The target was sporulation protein YabP from an Oscillospiraceae bacterium.

Target sequence: MNIQSERQIHEIHVGMRKEMSITGVSEVISFDETSVSLKSLCGEMTIEGNDLKLGVLDIDKGVVTLSGRIDTIYYSTETTEEKRGFFSKLFR

Starting minibinder: SSELFKKLKSGNYDVSLEEAKEILRERFGKDNEEVLEKAFKVMEEWKKGKAEPGSYEFISKDGKEKIRILVSKSGKQLYINVGNVLFYLKLQ

Structure prediction before any mutation:
Amino acid sequence: MNIQSERQIHEIHVGMRKEMSITGVSEVISFDETSVSLKSLCGEMTIEGNDLKLGVLDIDKGVVTLSGRIDTIYYSTETTEEKRGFFSKLFR
Amino acid sequence: SSELFKKLKSGNYDVSLEEAKEILRERFGKDNEEVLEKAFKVMEEWKKGKAEPGSYEFISKDGKEKIRILVSKSGKQLYINVGNVLFYLKLQ
Repeated sequence: MNIQSERQIHEIHVGMRKEMSITGVSEVISFDETSVSLKSLCGEMTIEGNDLKLGVLDIDKGVVTLSGRIDTIYYSTETTEEKRGFFSKLFR
Repeated sequence: SSELFKKLKSGNYDVSLEEAKEILRERFGKDNEEVLEKAFKVMEEWKKGKAEPGSYEFISKDGKEKIRILVSKSGKQLYINVGNVLFYLKLQ
């Protein structure tokens, strides 16, 4: 029996700026034809472009692929979420 | 017949709302009528433009399969995910 939970890997592959595969994904946060936001092992990330369409979505394996024109890939800073958690305790 | 959809490879398939319902009925069967009714309700609310953007999950009676429904930020697009298969629906 393989140990399934020992390690998971977050990697991004971009082919010709028209196809993308992403591992280590735990959630699709939001999407439309110009943006896709994902929660990954390494933080929240956003892909921007045009005509974006998901191809494979396998959350159990943490795999997402997409196609379209890929313009921007970026990660959000975790500092903002830490501050929001801090303020959430104040505003209960 | 709809049994062909049980052999779908990993990937994304453009379908109509009625095709998606037929596929889900064939895959989940009579034992999951309550699960299907809940999923169909989200799909119908989406068709009416009333579904909130986000992710919805419905778990089969035996706990072994999930139906995920993803509504886009604009509300114009819907993905239905079962396992590693994705169905794509677009209003209009």

All structures and effects on binding described here were predicted by computation, and none was measured.

The first step was N12H+L70A. On the binder's first strand, N12 hydrogen-bonded to the backbone of target L54 and G55, while L70, on the third strand, rested against target F31. The pair scored far below the starting design, which remained the reference, the best design so far. No reliable bound arrangement emerged. Histidine may have disturbed the backbone bonds, or alanine may have left F31 uncovered.

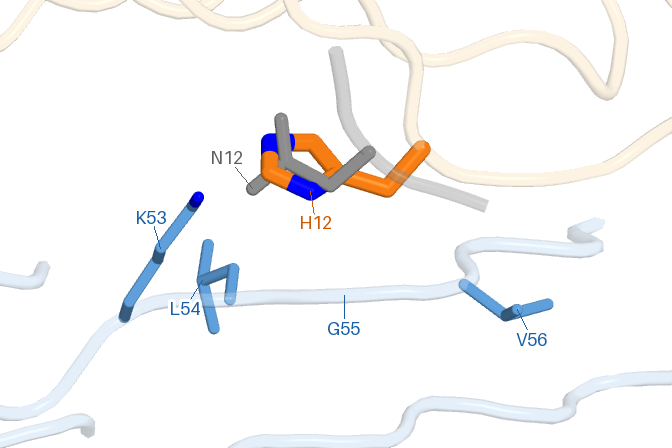
N12H is shown near target L54 and G55, with the old side chain gray, the new one orange and target residues blue. Only one of the repeated predictions is pictured each time, with dashes for its possible hydrogen bonds; a bond that most other predictions lack is treated as absent in the text.

Step 2, S72D+K73E, altered a binder loop. S72 touched target F31, and K73 lay along target S30 and F31, bonding to the F31 backbone and S35 and forming a salt bridge with D32. This variant was predicted to bind far worse, and its placement was uncertain. Two new carboxylates near the acidic D32 plausibly caused repulsion.

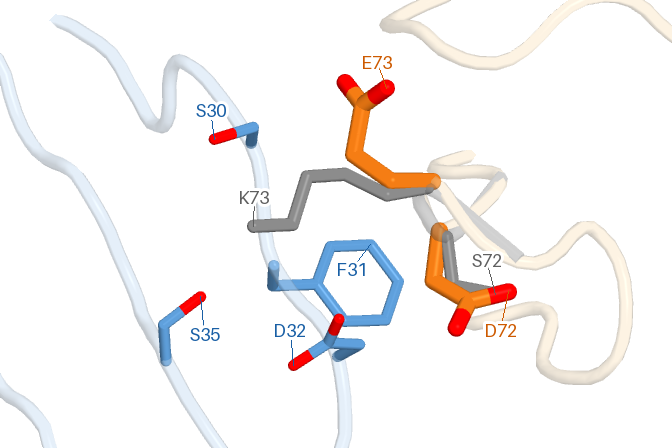
S72D+K73E is overlaid on the reference pose beside target S30, F31, D32 and S35.

In step 3, R68E+L70I replaced the third-strand residues that met target I59 and F31, respectively. The combination was computed to be strongly unfavorable and gave no trustworthy complex. Glutamate may have been a poor neighbor for target I59 and the acidic D60, although the altered branching of isoleucine could also have mattered.

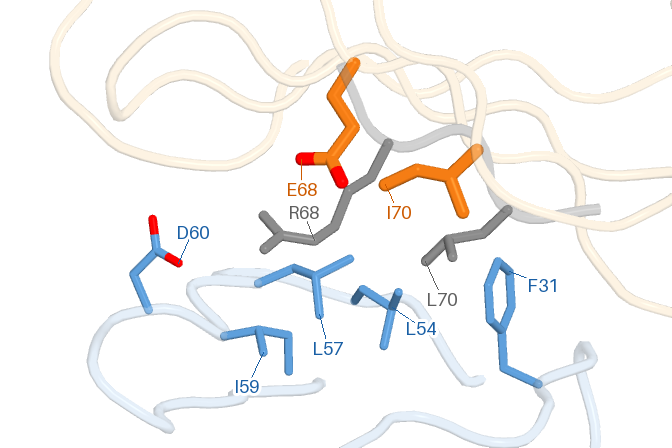
R68E+L70I appears with target F31, L57, I59 and D60.

Step 4 combined K73P+Q77L. Binder K73 held the target's F31 backbone and D32 side chain, and Q77, on the fourth strand, leaned on target E33. The design fell far below the reference in score, without a dependable pose. Proline has neither a positive charge nor a backbone NH, so it probably could not reproduce the lysine's interactions.

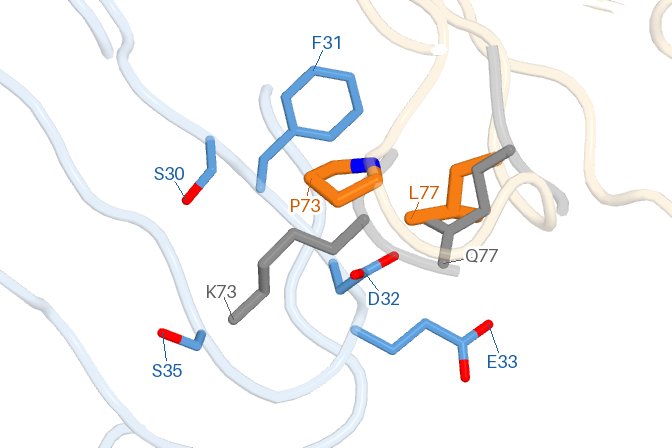
K73P+Q77L is drawn against target S30, F31, D32 and E33.

Next came Q77V+L86A, in step 5. Binder Q77 contacted target E33, and L86, on the fifth strand, covered target L54 and L57. Predicted binding was much worse. The binder shifted, V77 only grazed target F31, and A86 only grazed G55 and V56. Binder N12 lost its hold on the target strand, despite new hydrogen bonds from S74 and Y79. Shrinking L86 may have removed a hydrophobic support that kept the partners aligned.

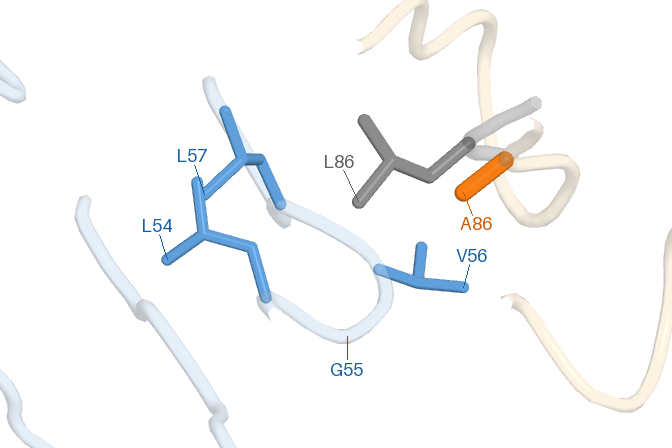
L86A is shown with target L54, G55, V56 and L57.

Step 6 made two fourth-strand changes, L78M+N81S. Binder L78 had no lasting contact with the target, whereas N81 touched target L57 and hydrogen-bonded to its backbone. The pair scored above the reference and replaced it. M78 stayed off the interface, S81 merely brushed L57, and binder L70 now reached that leucine. The N12 bond to target G55 and the N84 contact with target D58 disappeared. These contacts did not readily explain the gain, and neither change was tested alone.

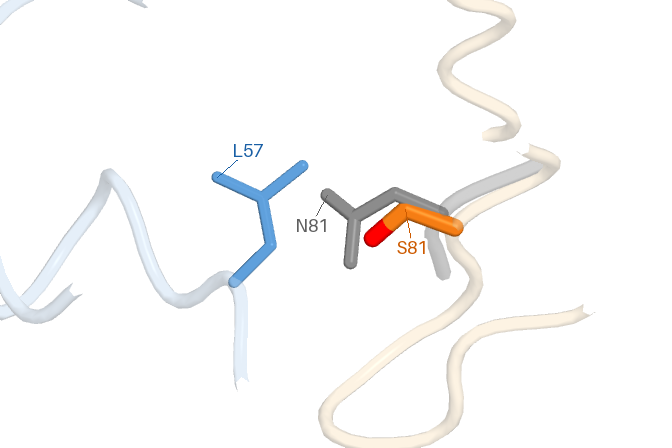
N81S is shown beside target L57.

Building on that design, step 7 introduced K66I+K90P. Binder K66, on the third strand, only skimmed target D60, while K90, on the fifth, formed a salt bridge with target E33. The result was computed to be highly unfavorable. Neither new residue kept a persistent contact, though binder Q77 gained a hydrogen bond to E33. Losing positive charge near acidic residues was a possible cause, as was distortion of the strand by proline.

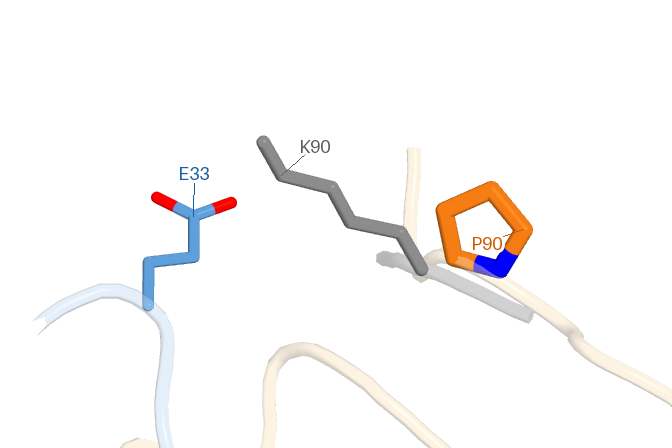
K90P appears next to target E33.

Step 8 was V71A+Y79H. Binder V71 made slight contact with target F31. Y79, on the fourth strand, lay against target F31 and L54 and hydrogen-bonded to the L54 backbone. The variant was predicted to bind much worse, and no convincing pose was found. Tyrosine offered both a broad ring and a distant hydroxyl, a combination the shorter histidine probably could not match.

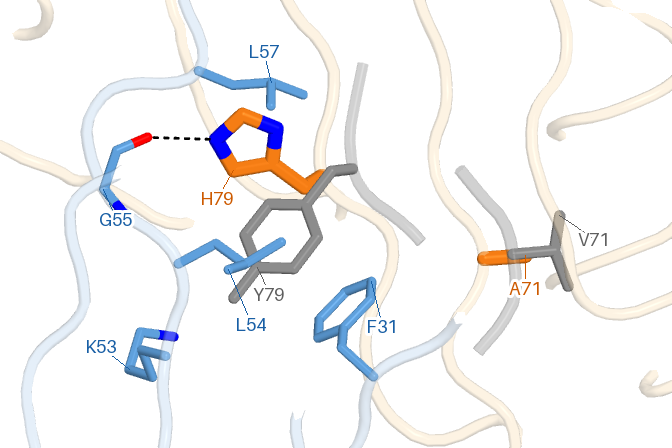
V71A+Y79H is drawn with target F31, K53 and L54.

In step 9, S10A+S72R changed two loop serines, of which only S72 consistently met the target, at F31. This design scored far below the reference and could not be placed reliably. Arginine might have seemed suited to the nearby acidic residues, but a problem of size or loop shape would fit both this result and the earlier aspartate variant.

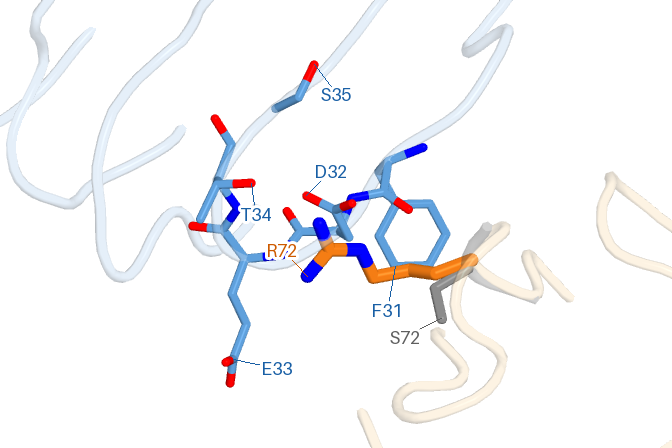
S72R is overlaid on the reference pose near target F31, D32 and E33.

Step 10 paired S72W+Q77P. Binder S72 sat against target F31, and Q77 now lightly touched target F31 through E33. The changes were computed to be very unfavorable, leaving the binding mode unresolved. Tryptophan may have crowded a site suited to serine, and proline may have disrupted the fourth strand.

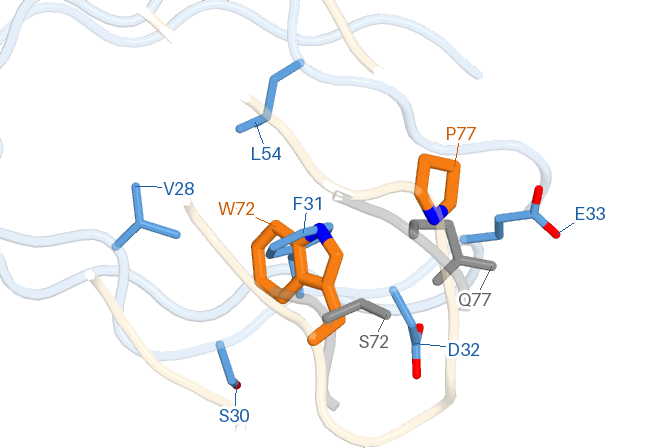
S72W+Q77P is overlaid on the reference pose by target F31, D32 and E33.

Step 11 returned to the third strand with R68Y+L70V. Binder R68 contacted target I59, and L70 reached target V28, F31 and L57. The design was predicted to bind better and became the reference, carrying L78M+N81S with it. Y68 lay over target L57 and I59 and hydrogen-bonded to the V28 backbone, while V70 retained V28 and F31. Binder S81 now bonded to the L57 backbone and Q77 settled against F31, although D14 and Y88 let go of target K53. The ring likely suited this hydrophobic patch, and the smaller valine may have made room for it.

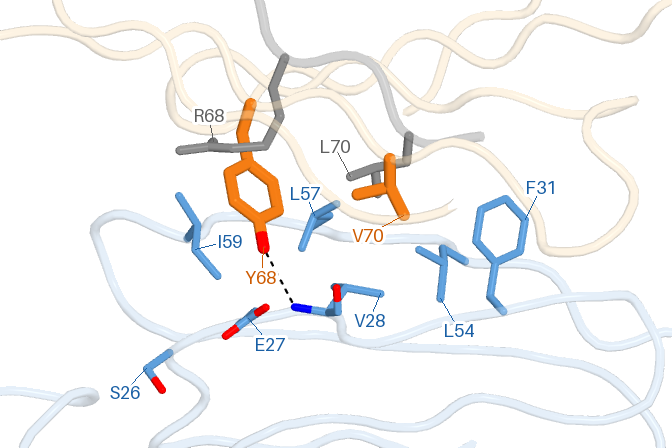
R68Y+L70V is shown among target V28, F31, L57 and I59.

Step 12 tried Q77R+G83E. Binder Q77 rested on target F31, and the loop residue G83 just reached target L57 and D58. The pair scored well below the new reference, by a large margin. R77 kept F31 and gained a salt bridge with target E33, E83 remained marginal, and binder K73 lost target S30. The added bridge was not enough, perhaps because glutamate strained a glycine turn or approached the acidic D58.

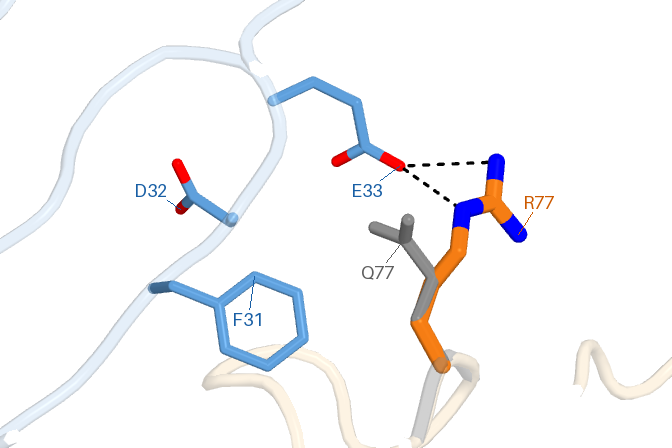
Q77R appears beside target F31, D32 and E33.

Step 13, N12H+Y79N, replaced two binder residues that hydrogen-bonded to the backbone of target L54, with Y79 also covering L54 and F31. Binding was predicted to be far worse, and the pose was uncertain. Asparagine probably lacked the tyrosine's reach and surface, but N12H had also appeared in an unfavorable pair, so either could have been responsible.

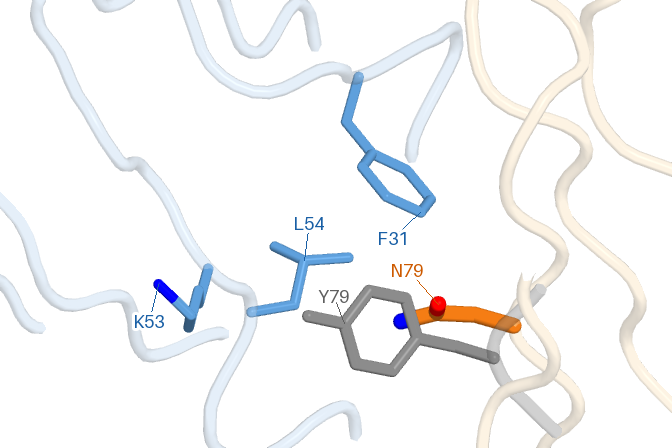
Y79N is drawn with target F31, K53 and L54.

In step 14, G54L+K73Q altered two loop positions. Binder G54 grazed target I29, while K73 ran along target S30 through D32, bonding to the F31 backbone and pairing with the charge of D32. This was computed to be unfavorable. The new leucine still only grazed I29. Q73 preserved the backbone bond and the S30 contact but lost D32, suggesting that the lysine's charge contributed.

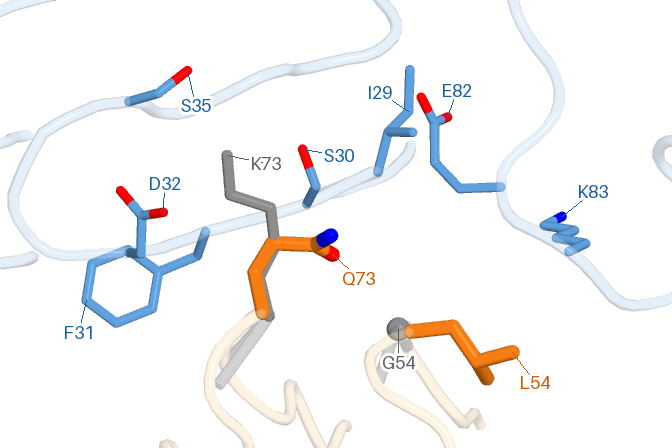
G54L+K73Q is shown near target I29, S30, F31 and D32.

Step 15 was V70L+K73L. Binder V70 touched target V28 and F31, and K73 supplied the salt bridge to target D32. The variant scored far below the reference. L70 regained target L57, and binder D14 and Y88 recovered target K53, while L73 kept the backbone bond but lost D32. The missing charge probably hurt, and leucine at 70 may also have competed with Y68 for space.

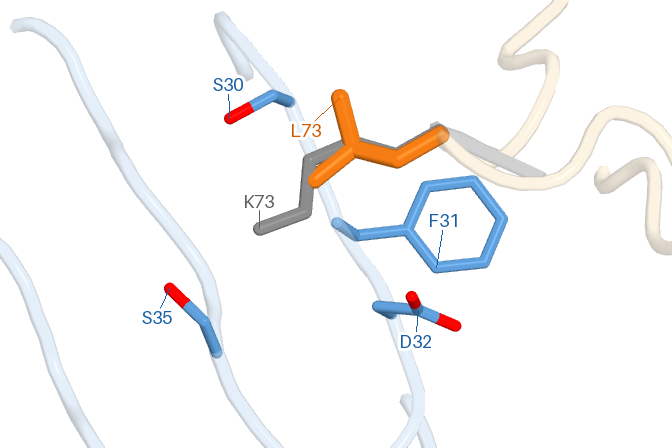
K73L appears with target S30, F31 and D32.

Step 16 combined V71A+K73E, replacing a binder valine at the fringe of target F31 and the lysine paired with target D32. The design was predicted to bind worse. E73 retained the F31 backbone bond and touched S30 and D32, but formed no salt bridge. A71 made no regular contact, and binder V70 and Q77 came away from F31, with Q77 moving to E33. Like charges probably weakened the grip. Since a pose survived here, K73E alone seemed unlikely to explain step 2, though the reference had changed.

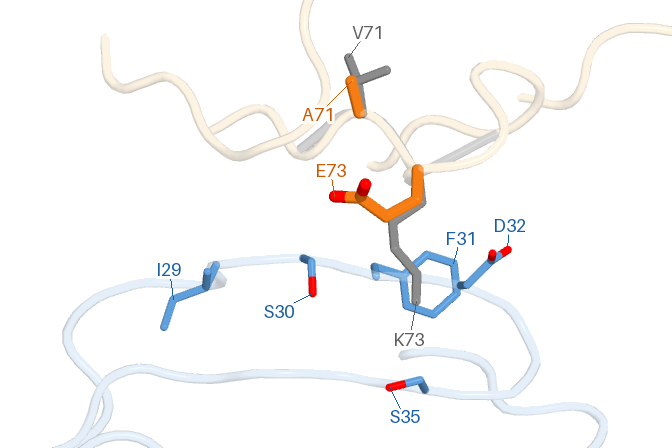
V71A+K73E is drawn beside target S30, F31 and D32.

Step 17 introduced Y68R+V70T. Binder Y68 bonded to the target V28 backbone and covered L57 and I59, while V70 met target V28 and F31. The pair was computed to be strongly unfavorable, with no credible docked structure. Arginine had been tolerated alongside L70, so the trouble may have come from losing the ring while also putting a polar threonine against hydrophobic residues.

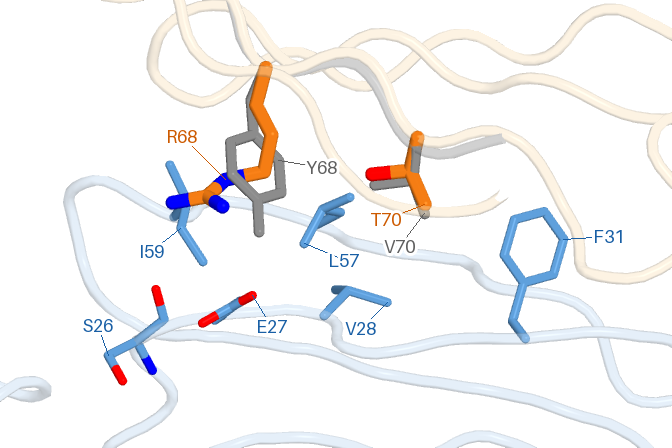
Y68R+V70T is overlaid on the reference pose near target V28, F31, L57 and I59.

Step 18, Y68E+Y79H, replaced the binder tyrosines that covered target L57 and I59, and F31 and L54, respectively. It scored far below the reference and yielded no reliable complex. Both residues had combined hydrophobic contact with a hydrogen bond to the target backbone, and their shorter, more polar replacements probably could not do both.

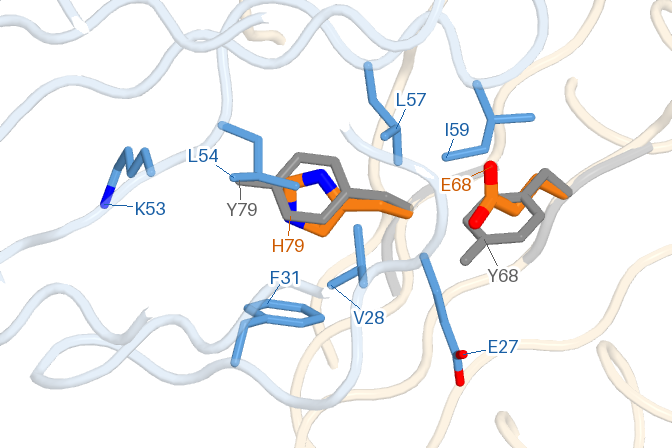
Y68E+Y79H is overlaid on the reference pose among target V28, F31, L54, L57 and I59.

The best design was therefore that of step 11, carrying R68Y+L70V+L78M+N81S. It was predicted to bind far better than the start, with a confidently modelled interface that also included a salt bridge from binder K66 to target D60.

Final sequence: SSELFKKLKSGNYDVSLEEAKEILRERFGKDNEEVLEKAFKVMEEWKKGKAEPGSYEFISKDGKEKIYIVVSKSGKQMYISVGNVLFYLKLQ

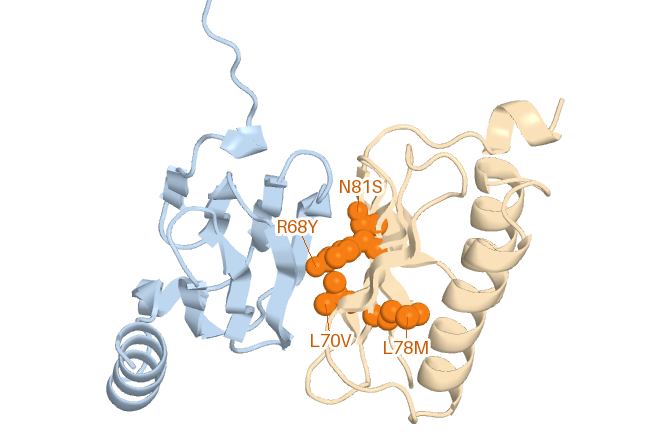
The final complex shows the target in pale blue, the binder in pale orange and the changed side chains as orange spheres.

Overall, the predictions favored covering the target's hydrophobic V28, F31, L54, L57 and I59 while hydrogen-bonding to its exposed backbone. Tyrosines at binder positions 68 and 79 did both, supported by a compact valine at 70 and a leucine at 86. Small polar residues suited the rest, with N12 bonding to the target L54 backbone, S81 to the L57 backbone and S72 sitting against F31. The acidic edges favored lysine, especially binder K73 opposite target D32, and possibly K66 and K90 near D60 and E33.

The predictions disfavored variants with charged or bulky residues at binder position 72, a neutral or acidic residue at 73, shorter polar replacements for either tyrosine, alanine at 70 or 86, or proline at 73, 77 or 90. Because every step made two changes, these preferences were inferences from pairs, best supported where a pattern recurred, as at 72, 73 and 79.